# Designing a minibinder against a DUF4258 protein

The target is a DUF4258 domain-containing protein from Armatimonas.

Target sequence: MVLQQCDVFSEMGFQKTVHFERRQVQRGIRDQVVILALKFGRRFYEKGGDRVFFLGRRQLPQGIAPQLADRAQGTAVVVSADGSLITTFRNPDFSKTLRHRQ

Starting minibinder: NEESEAEIERRYRRKLERVERLLREAERRKDEDFAKTVARFKRIVERFRRIERRGSAEEKRANLSSLNLLAIKIYYSQ

Structure prediction before any mutation:
Amino acid sequence: MVLQQCDVFSEMGFQKTVHFERRQVQRGIRDQVVILALKFGRRFYEKGGDRVFFLGRRQLPQGIAPQLADRAQGTAVVVSADGSLITTFRNPDFSKTLRHRQ
Amino acid sequence: NEESEAEIERRYRRKLERVERLLREAERRKDEDFAKTVARFKRIVERFRRIERRGSAEEKRANLSSLNLLAIKIYYSQ
């Protein structure tokens, strides 16, 4: 019998998907960074209950290692209303992109 | 200077067209692990289509940012 490791995301009320994991690998976004975004990220709310957690420099906790802060800054995590992690990406200008009037 | 209703209508249509293009790209992937996400995007896009057909300029203006966010979500979900 093989015991499964506890899933940190499940304990936080989130469910990772295979698709989300593929995007993490593709974009080099580690679980530690995703966790920071979910804990401290600025929330952008959409109709239907979807959320985007954006981790800008101002959202990073004090005392974070500078190397981790550099990797984490600009990370966004998209979460469905039911808690499924949909995708993640890095875009430091994310909030400016949302305000674009084009 | 307040943006005219015609300008708002044109911006809304342009943003919806971008979202629809991104949705078509997403639909072509046919990944089983992505199918549920695509189905959800389709339902959300249909809501914006209804607003395009029947919504006031004010309702359309209020939803321009949501269309931007939806485009970003579809783009980065691929």

Every structure and every effect on binding described here comes from computation, not from an experiment.

## The third helix and the loop before the second

Which direction does predicted binding move with Y76V? Downward. The substitution trades a large aromatic ring near the end of the binder's third helix for a short, branched side chain. Valine offers less surface and is a relatively poor helix former, but neither design has a reliable position on the target, so contacts cannot explain the drop. Y76 stays.

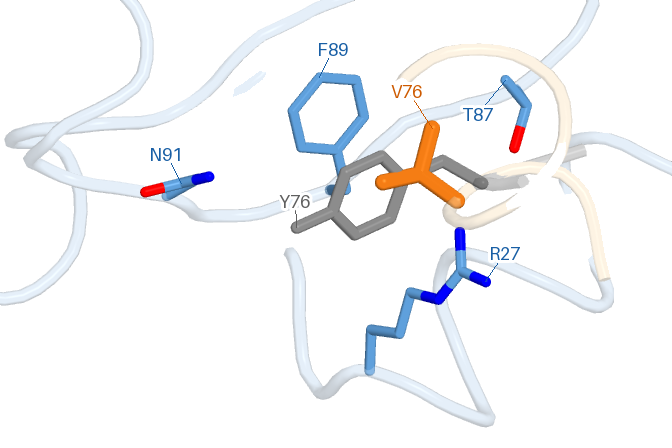
Y76V with target residues R27, T87, F89 and N91, showing the old side chain in gray, the new one in orange and the target's residues in blue. In every panel, a dashed line is a polar contact in that particular model; the text goes by what most predictions agree on, which may be fewer bonds.

Is binding enhanced by R29V? No, it is predicted to be essentially unaltered. A long, positively charged side chain in a binder loop becomes small and hydrophobic. The binder's placement remains uncertain, and the starting sequence is still the current lead.

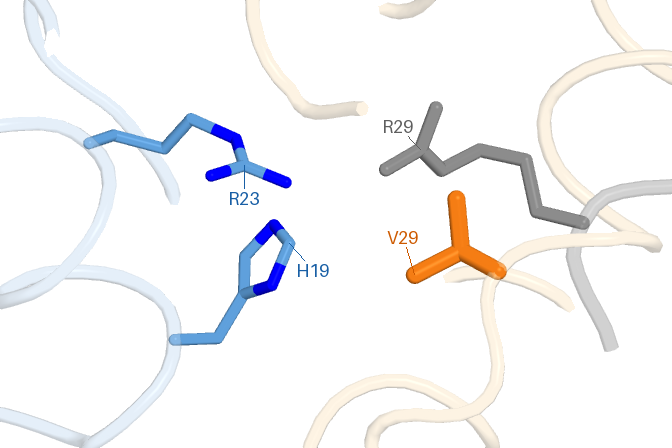
R29V with the target's H19 and R23.

Does I72Y hurt or help? Neither, according to the prediction. Tyrosine adds a ring and a hydroxyl to the third helix, yet no convincing arrangement with the target emerges. There are no trustworthy contacts to compare, and I72 is retained.

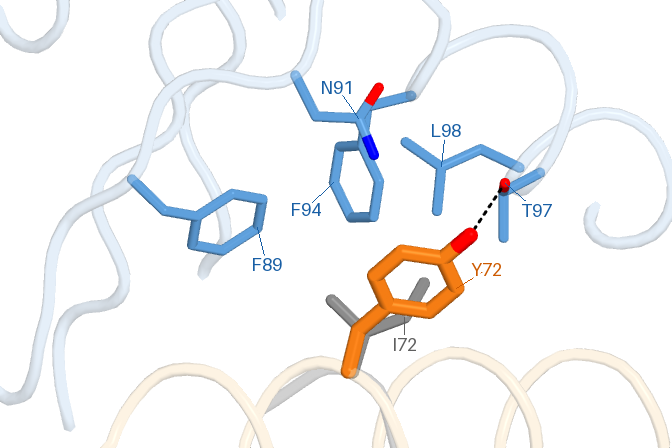
I72Y with target residues F89, N91, F94, T97 and L98.

## Around the target's H19, R22 and R23

Which way does R40H+S77A move binding? Upward in the prediction, and the binder now has a well-defined position on the target. H40, in its second helix, forms a hydrogen bond with the target's D50. A77, at the end of the third helix, rests against the target's T87, while its backbone hydrogen bonds to target residues H19 and R23.

Histidine is a more compact hydrogen-bond partner than arginine, and alanine favors helices and fits close against other surfaces. Either property could matter, but the substitutions arrive together and neither can take the credit alone. Both are carried forward.

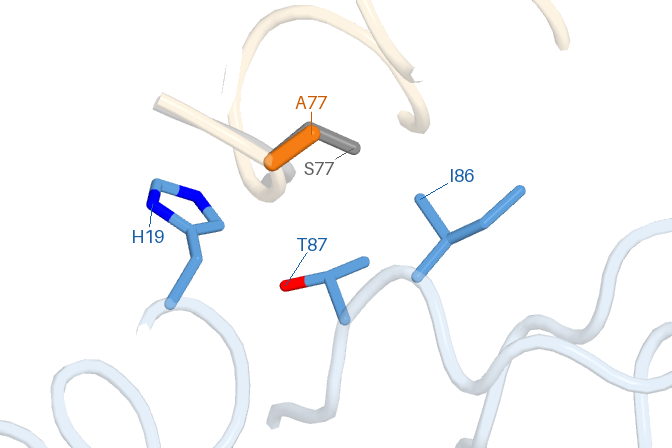
S77A with the target's H19, I86 and T87.

Does D31E+Q78L enhance binding to the target? Yes, modelled binding improves. In the binder's loop, D31 forms a salt bridge with the target's R22, whereas E31 pairs with the target's R23 and hydrogen bonds to its H19. At the binder's C terminus, L78 keeps the backbone hydrogen bond that Q78 makes to R23. The binder's D33 also gains contact with target T17 and a hydrogen bond to the backbone of target V18.

Glutamate's extra reach may suit this positively charged patch, although a contribution from leucine cannot be excluded. This variant becomes the current lead.

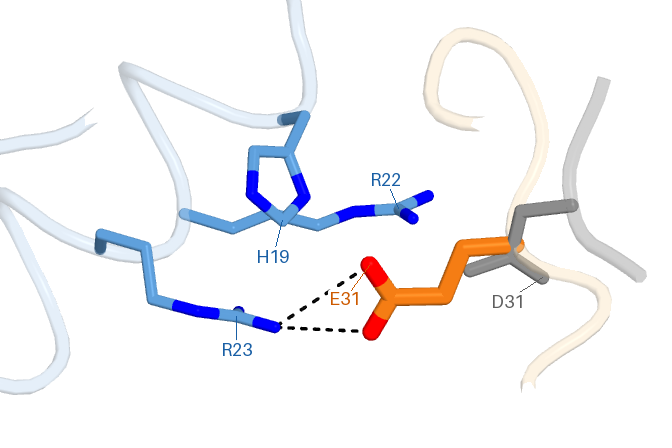
D31E with target residues H19, R22 and R23.

Does L70I help or hurt the binder? It hurts predicted binding. Neither side chain touches the target consistently at this stage, so the contacts offer no explanation. One possibility is that isoleucine, which branches close to the backbone, fits less comfortably in the third helix. The current lead keeps L70.

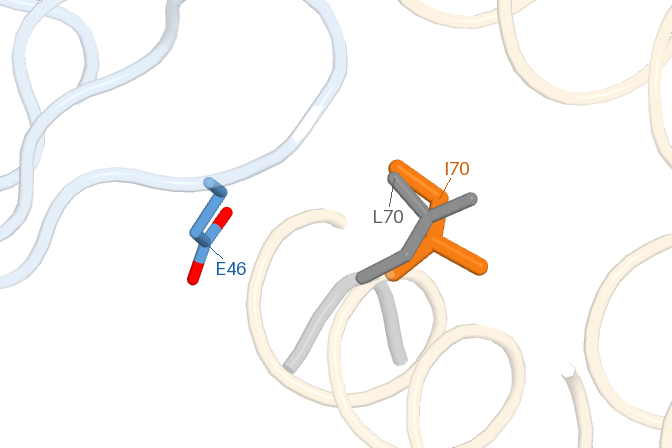
L70I with the target's E46.

Where does binding go with F34I? Sharply downward, by the computed estimate. F34, early in the binder's second helix, lies against the target's H19, and with isoleucine there the binder can no longer be placed reliably. A flat aromatic ring can cover a histidine in a way that a branched aliphatic group cannot, which suggests that shape matters here as well as hydrophobicity. F34 remains.

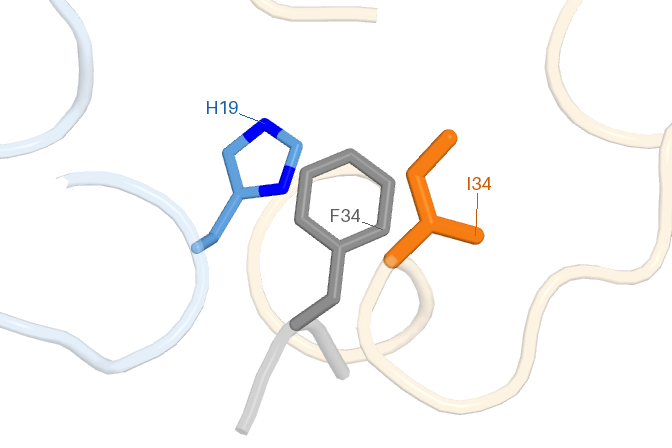
F34I with the target's H19.

## Along the edges of the interface

Is binding enhanced in the L64W variant? No, the prediction is about the same. This third-helix position makes no lasting contact with the target as either leucine or tryptophan. Elsewhere, the binder's E31 gains a salt bridge to target R22 and its Y76 settles against target R27, but these additions bring no clear benefit. The substitution is left out.

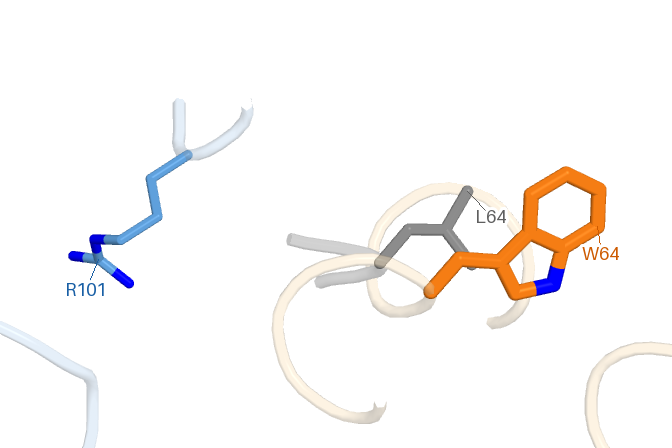
L64W with the target's R101.

Does D33E+S65D hurt or help? It hurts modelled binding badly. In the current lead, the binder's D33 touches target T17 and hydrogen bonds to the backbone of target V18, while its S65 sits against target R101. With both substitutions, the complex loses its defined arrangement.

An aspartate near an arginine looks attractive on paper, and D33E preserves charge. However, a hydrogen bond to the backbone demands precise geometry, which an extra methylene group may spoil. Aspartate is also a poor helix former and could unsettle the third helix. Either substitution could be responsible, and neither is kept.

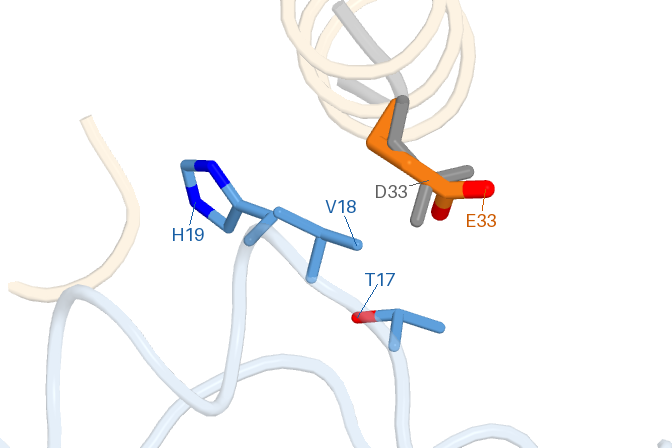
D33E with target residues T17, V18 and H19.

In which direction does K36Y shift predicted binding? Downward. The binder's K36, in the second helix, forms a salt bridge with the target's D82. Tyrosine replaces it with a hydrogen bond and leans on target residues S84 and I86.

Other binder residues adjust too. H40 gains packing against the target's S80 and I86, E31 leaves target H19 and R23 for R22, and D33 loses its contact with target T17. The added packing apparently fails to make up for the lost charge pair and the rearrangement nearby, so K36 stays.

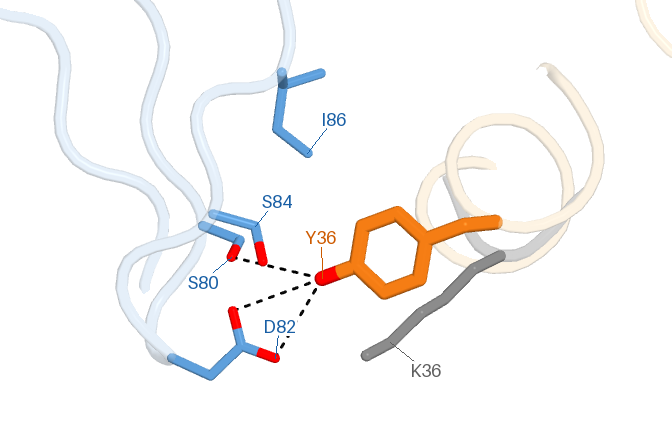
K36Y with the target's S80, D82, S84 and I86.

## The target's strands and the loop at K47

Does F48Y enhance binding? Yes, it is predicted to. F48, in the binder's second helix, has no consistent contact with the target, and Y48 only grazes the target's K47. Farther away, the binder's E31 gains a salt bridge with target R22.

The added hydroxyl may make the ring a better neighbor for this charged part of the target, but such light contact does not fully explain the gain. Y48 joins the current lead.

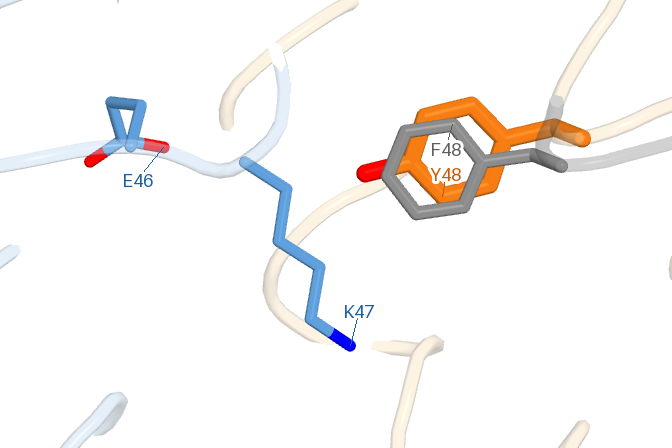
F48Y with target residues E46 and K47.

Does K73I help or hurt? It helps predicted binding greatly. K73, in the binder's third helix, forms a salt bridge with the target's D50 and touches its V78. Isoleucine gives up the salt bridge and nestles against target residues E46, V52 and V78.

The likely reason is that the valines form a nonpolar surface that suits a hydrocarbon side chain. Lysine must shed water to sit there, and a salt bridge may not repay that cost. The effects also spread along the binder: R47 now meets target K47, Y48 meets target E46, and D33 forms a salt bridge with target R22. Meanwhile, the binder's E31 loses its bonds to H19 and R23 and its packing against R22. This variant takes over as the current lead.

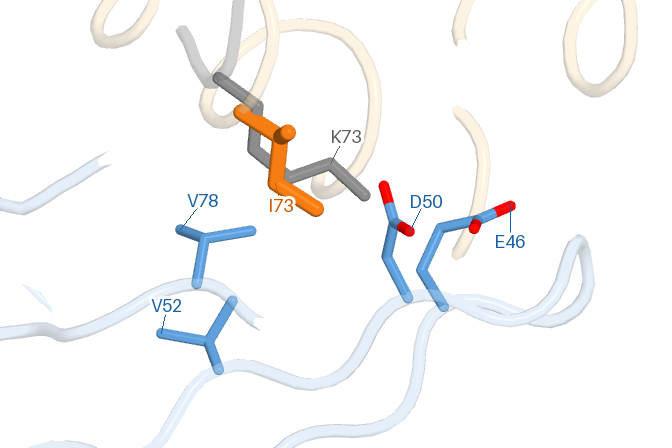
K73I with the target's E46, D50, V52 and V78.

Which direction does binding take with F41Y+L64M? Steeply downward in the model. The binder's F41 rests on the target's I86, and Y41 keeps that contact while adding a hydrogen bond to target D50. Position 64 still has no regular partner on the target, and the binder's Y76 loses its hydrogen bond to target N91.

Since position 64 tolerates tryptophan in an earlier variant, suspicion falls on the new hydroxyl, which may be costly to bury or may nudge the helices out of position. The pair does not isolate that effect, though, and both substitutions are dropped.

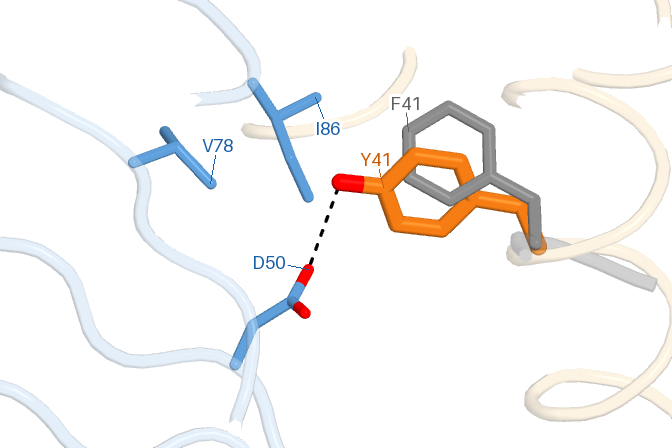
F41Y with target residues D50, V78 and I86.

Is binding enhanced by Y48D? No, predicted binding is greatly diminished. In the current lead, the binder's Y48 both lies against the target's E46 and hydrogen bonds to it. Aspartate maintains no contact with the target, probably because it is much shorter and brings a negative charge toward a glutamate.

Elsewhere, the binder's D33 loses its packing against target V18 and its salt bridge with target R22. New contacts, including a salt bridge from binder E3 to target R101, evidently do not compensate. Y48 is retained.

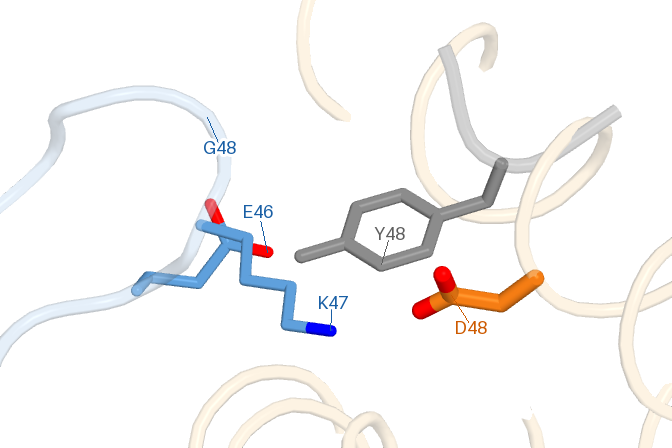
Y48D with the target's E46, K47 and G48.

Does Y48N+L69W hurt or help? It hurts computed binding severely. The binder's N48 only brushes the target's E46, losing tyrosine's hydrogen bond. In the third helix, L69 fits among target residues F44, E46, V52, F94 and L98, whereas W69 loses F44 and F94 and reaches D50.

The binder's hold on the adjacent target loop also slips: A62 and S66 lose their hydrogen bonds with target K47, and I44 leaves target G48. Gains by the binder's R47 and I73 do not rescue the variant. Tryptophan may be too bulky for the site, but the missing tyrosine could account for much of the damage, as Y48D suggests. Neither substitution goes forward.

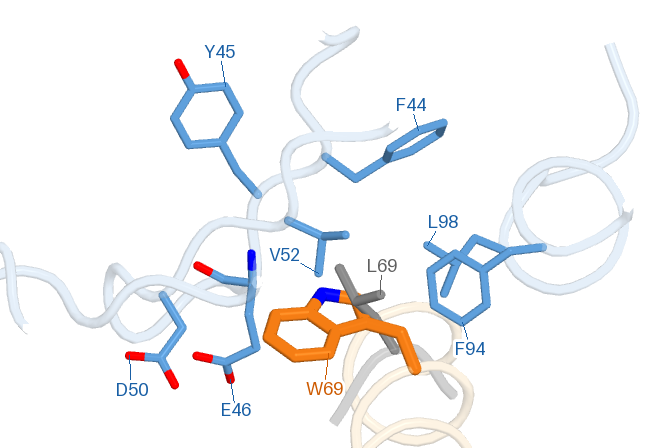
L69W with target residues F44, Y45, E46, D50, V52, F94 and L98.

Which way does binding move with Y48L+N63L? Far downward in the prediction, and the binder's position becomes uncertain. Leucine cannot reproduce Y48's hydrogen bond to the target's E46, and N63L removes a polar third-helix side chain that lightly touches the target's K47. Purely hydrophobic groups may be a poor match for this charged edge, though their separate effects are unknown. The current lead is unchanged.

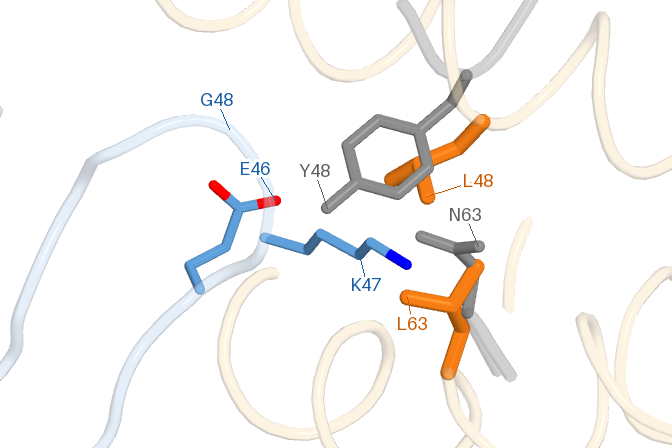
Y48L+N63L with the target's E46, K47 and G48.

Does L69H+Y76V enhance binding? No, expected binding falls sharply, and no dependable arrangement of the complex remains. Histidine puts a polar ring where the binder's L69 occupies a largely hydrophobic site. Valine removes the Y76 side chain, which lies against the target's F89 and hydrogen bonds to its N91.

Y76V alone also lowers predicted binding in the starting design, so it plausibly contributes here. The cost of L69H cannot be separated out, and both are discarded.

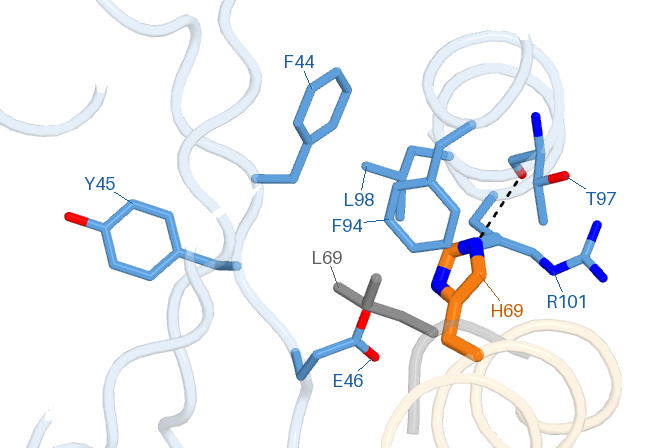
L69H with target residues F44, Y45, E46, F94, T97, L98 and R101.

## The interface as a whole

The best design by prediction carries D31E+R40H+F48Y+K73I+S77A+Q78L. Its modelled binding is far better than that of the starting design, and its interface is predicted with confidence.

Final sequence: NEESEAEIERRYRRKLERVERLLREAERRKEEDFAKTVAHFKRIVERYRRIERRGSAEEKRANLSSLNLLAIIIYYAL

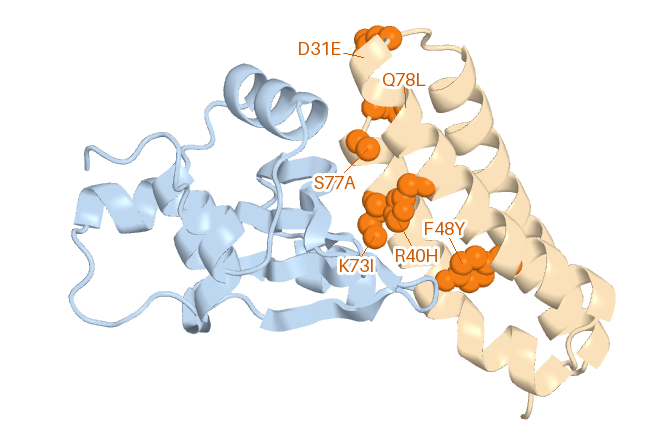
The whole final complex, with the target in pale blue, the binder in pale orange and the side chains that differ from the start as orange spheres.

The predictions favor a binder whose third helix lays hydrophobic side chains across the target's strands and neighboring helix. Binder L69 sits among target F44, V52, F94 and L98, binder I72 covers target F94, T97 and L98, and binder I73 meets target V52 and V78. The clearest evidence is at position 73, where isoleucine is strongly preferred to a salt-bridging lysine. Toward the binder's end, tyrosine suits position 76, and a small A77 rests on target T87 while the terminal backbone engages target H19 and R23.

On the second helix, the predictions favor aromatic rings matched to their surroundings: phenylalanine at 34 against target H19, probably phenylalanine at 41 against target I86, and tyrosine at 48 beside target E46. Polar binder residues complete the interface, with D33 pairing with target R22, H40 with target D50, and S66 with the backbone of target K47, although their individual contributions are not isolated.

The substitutions to avoid are those that remove the rings at binder positions 34, 48 or 76, along with tyrosine at 36 and isoleucine at 70. Bulky or polar replacements for L69 and a longer acid at 33 also look risky, on the evidence of paired substitutions only. An extra hydrogen bond or salt bridge is no guarantee of improvement: the predictions favor well-fitted nonpolar side chains on this target's hydrophobic surface, with polar groups along its charged rim.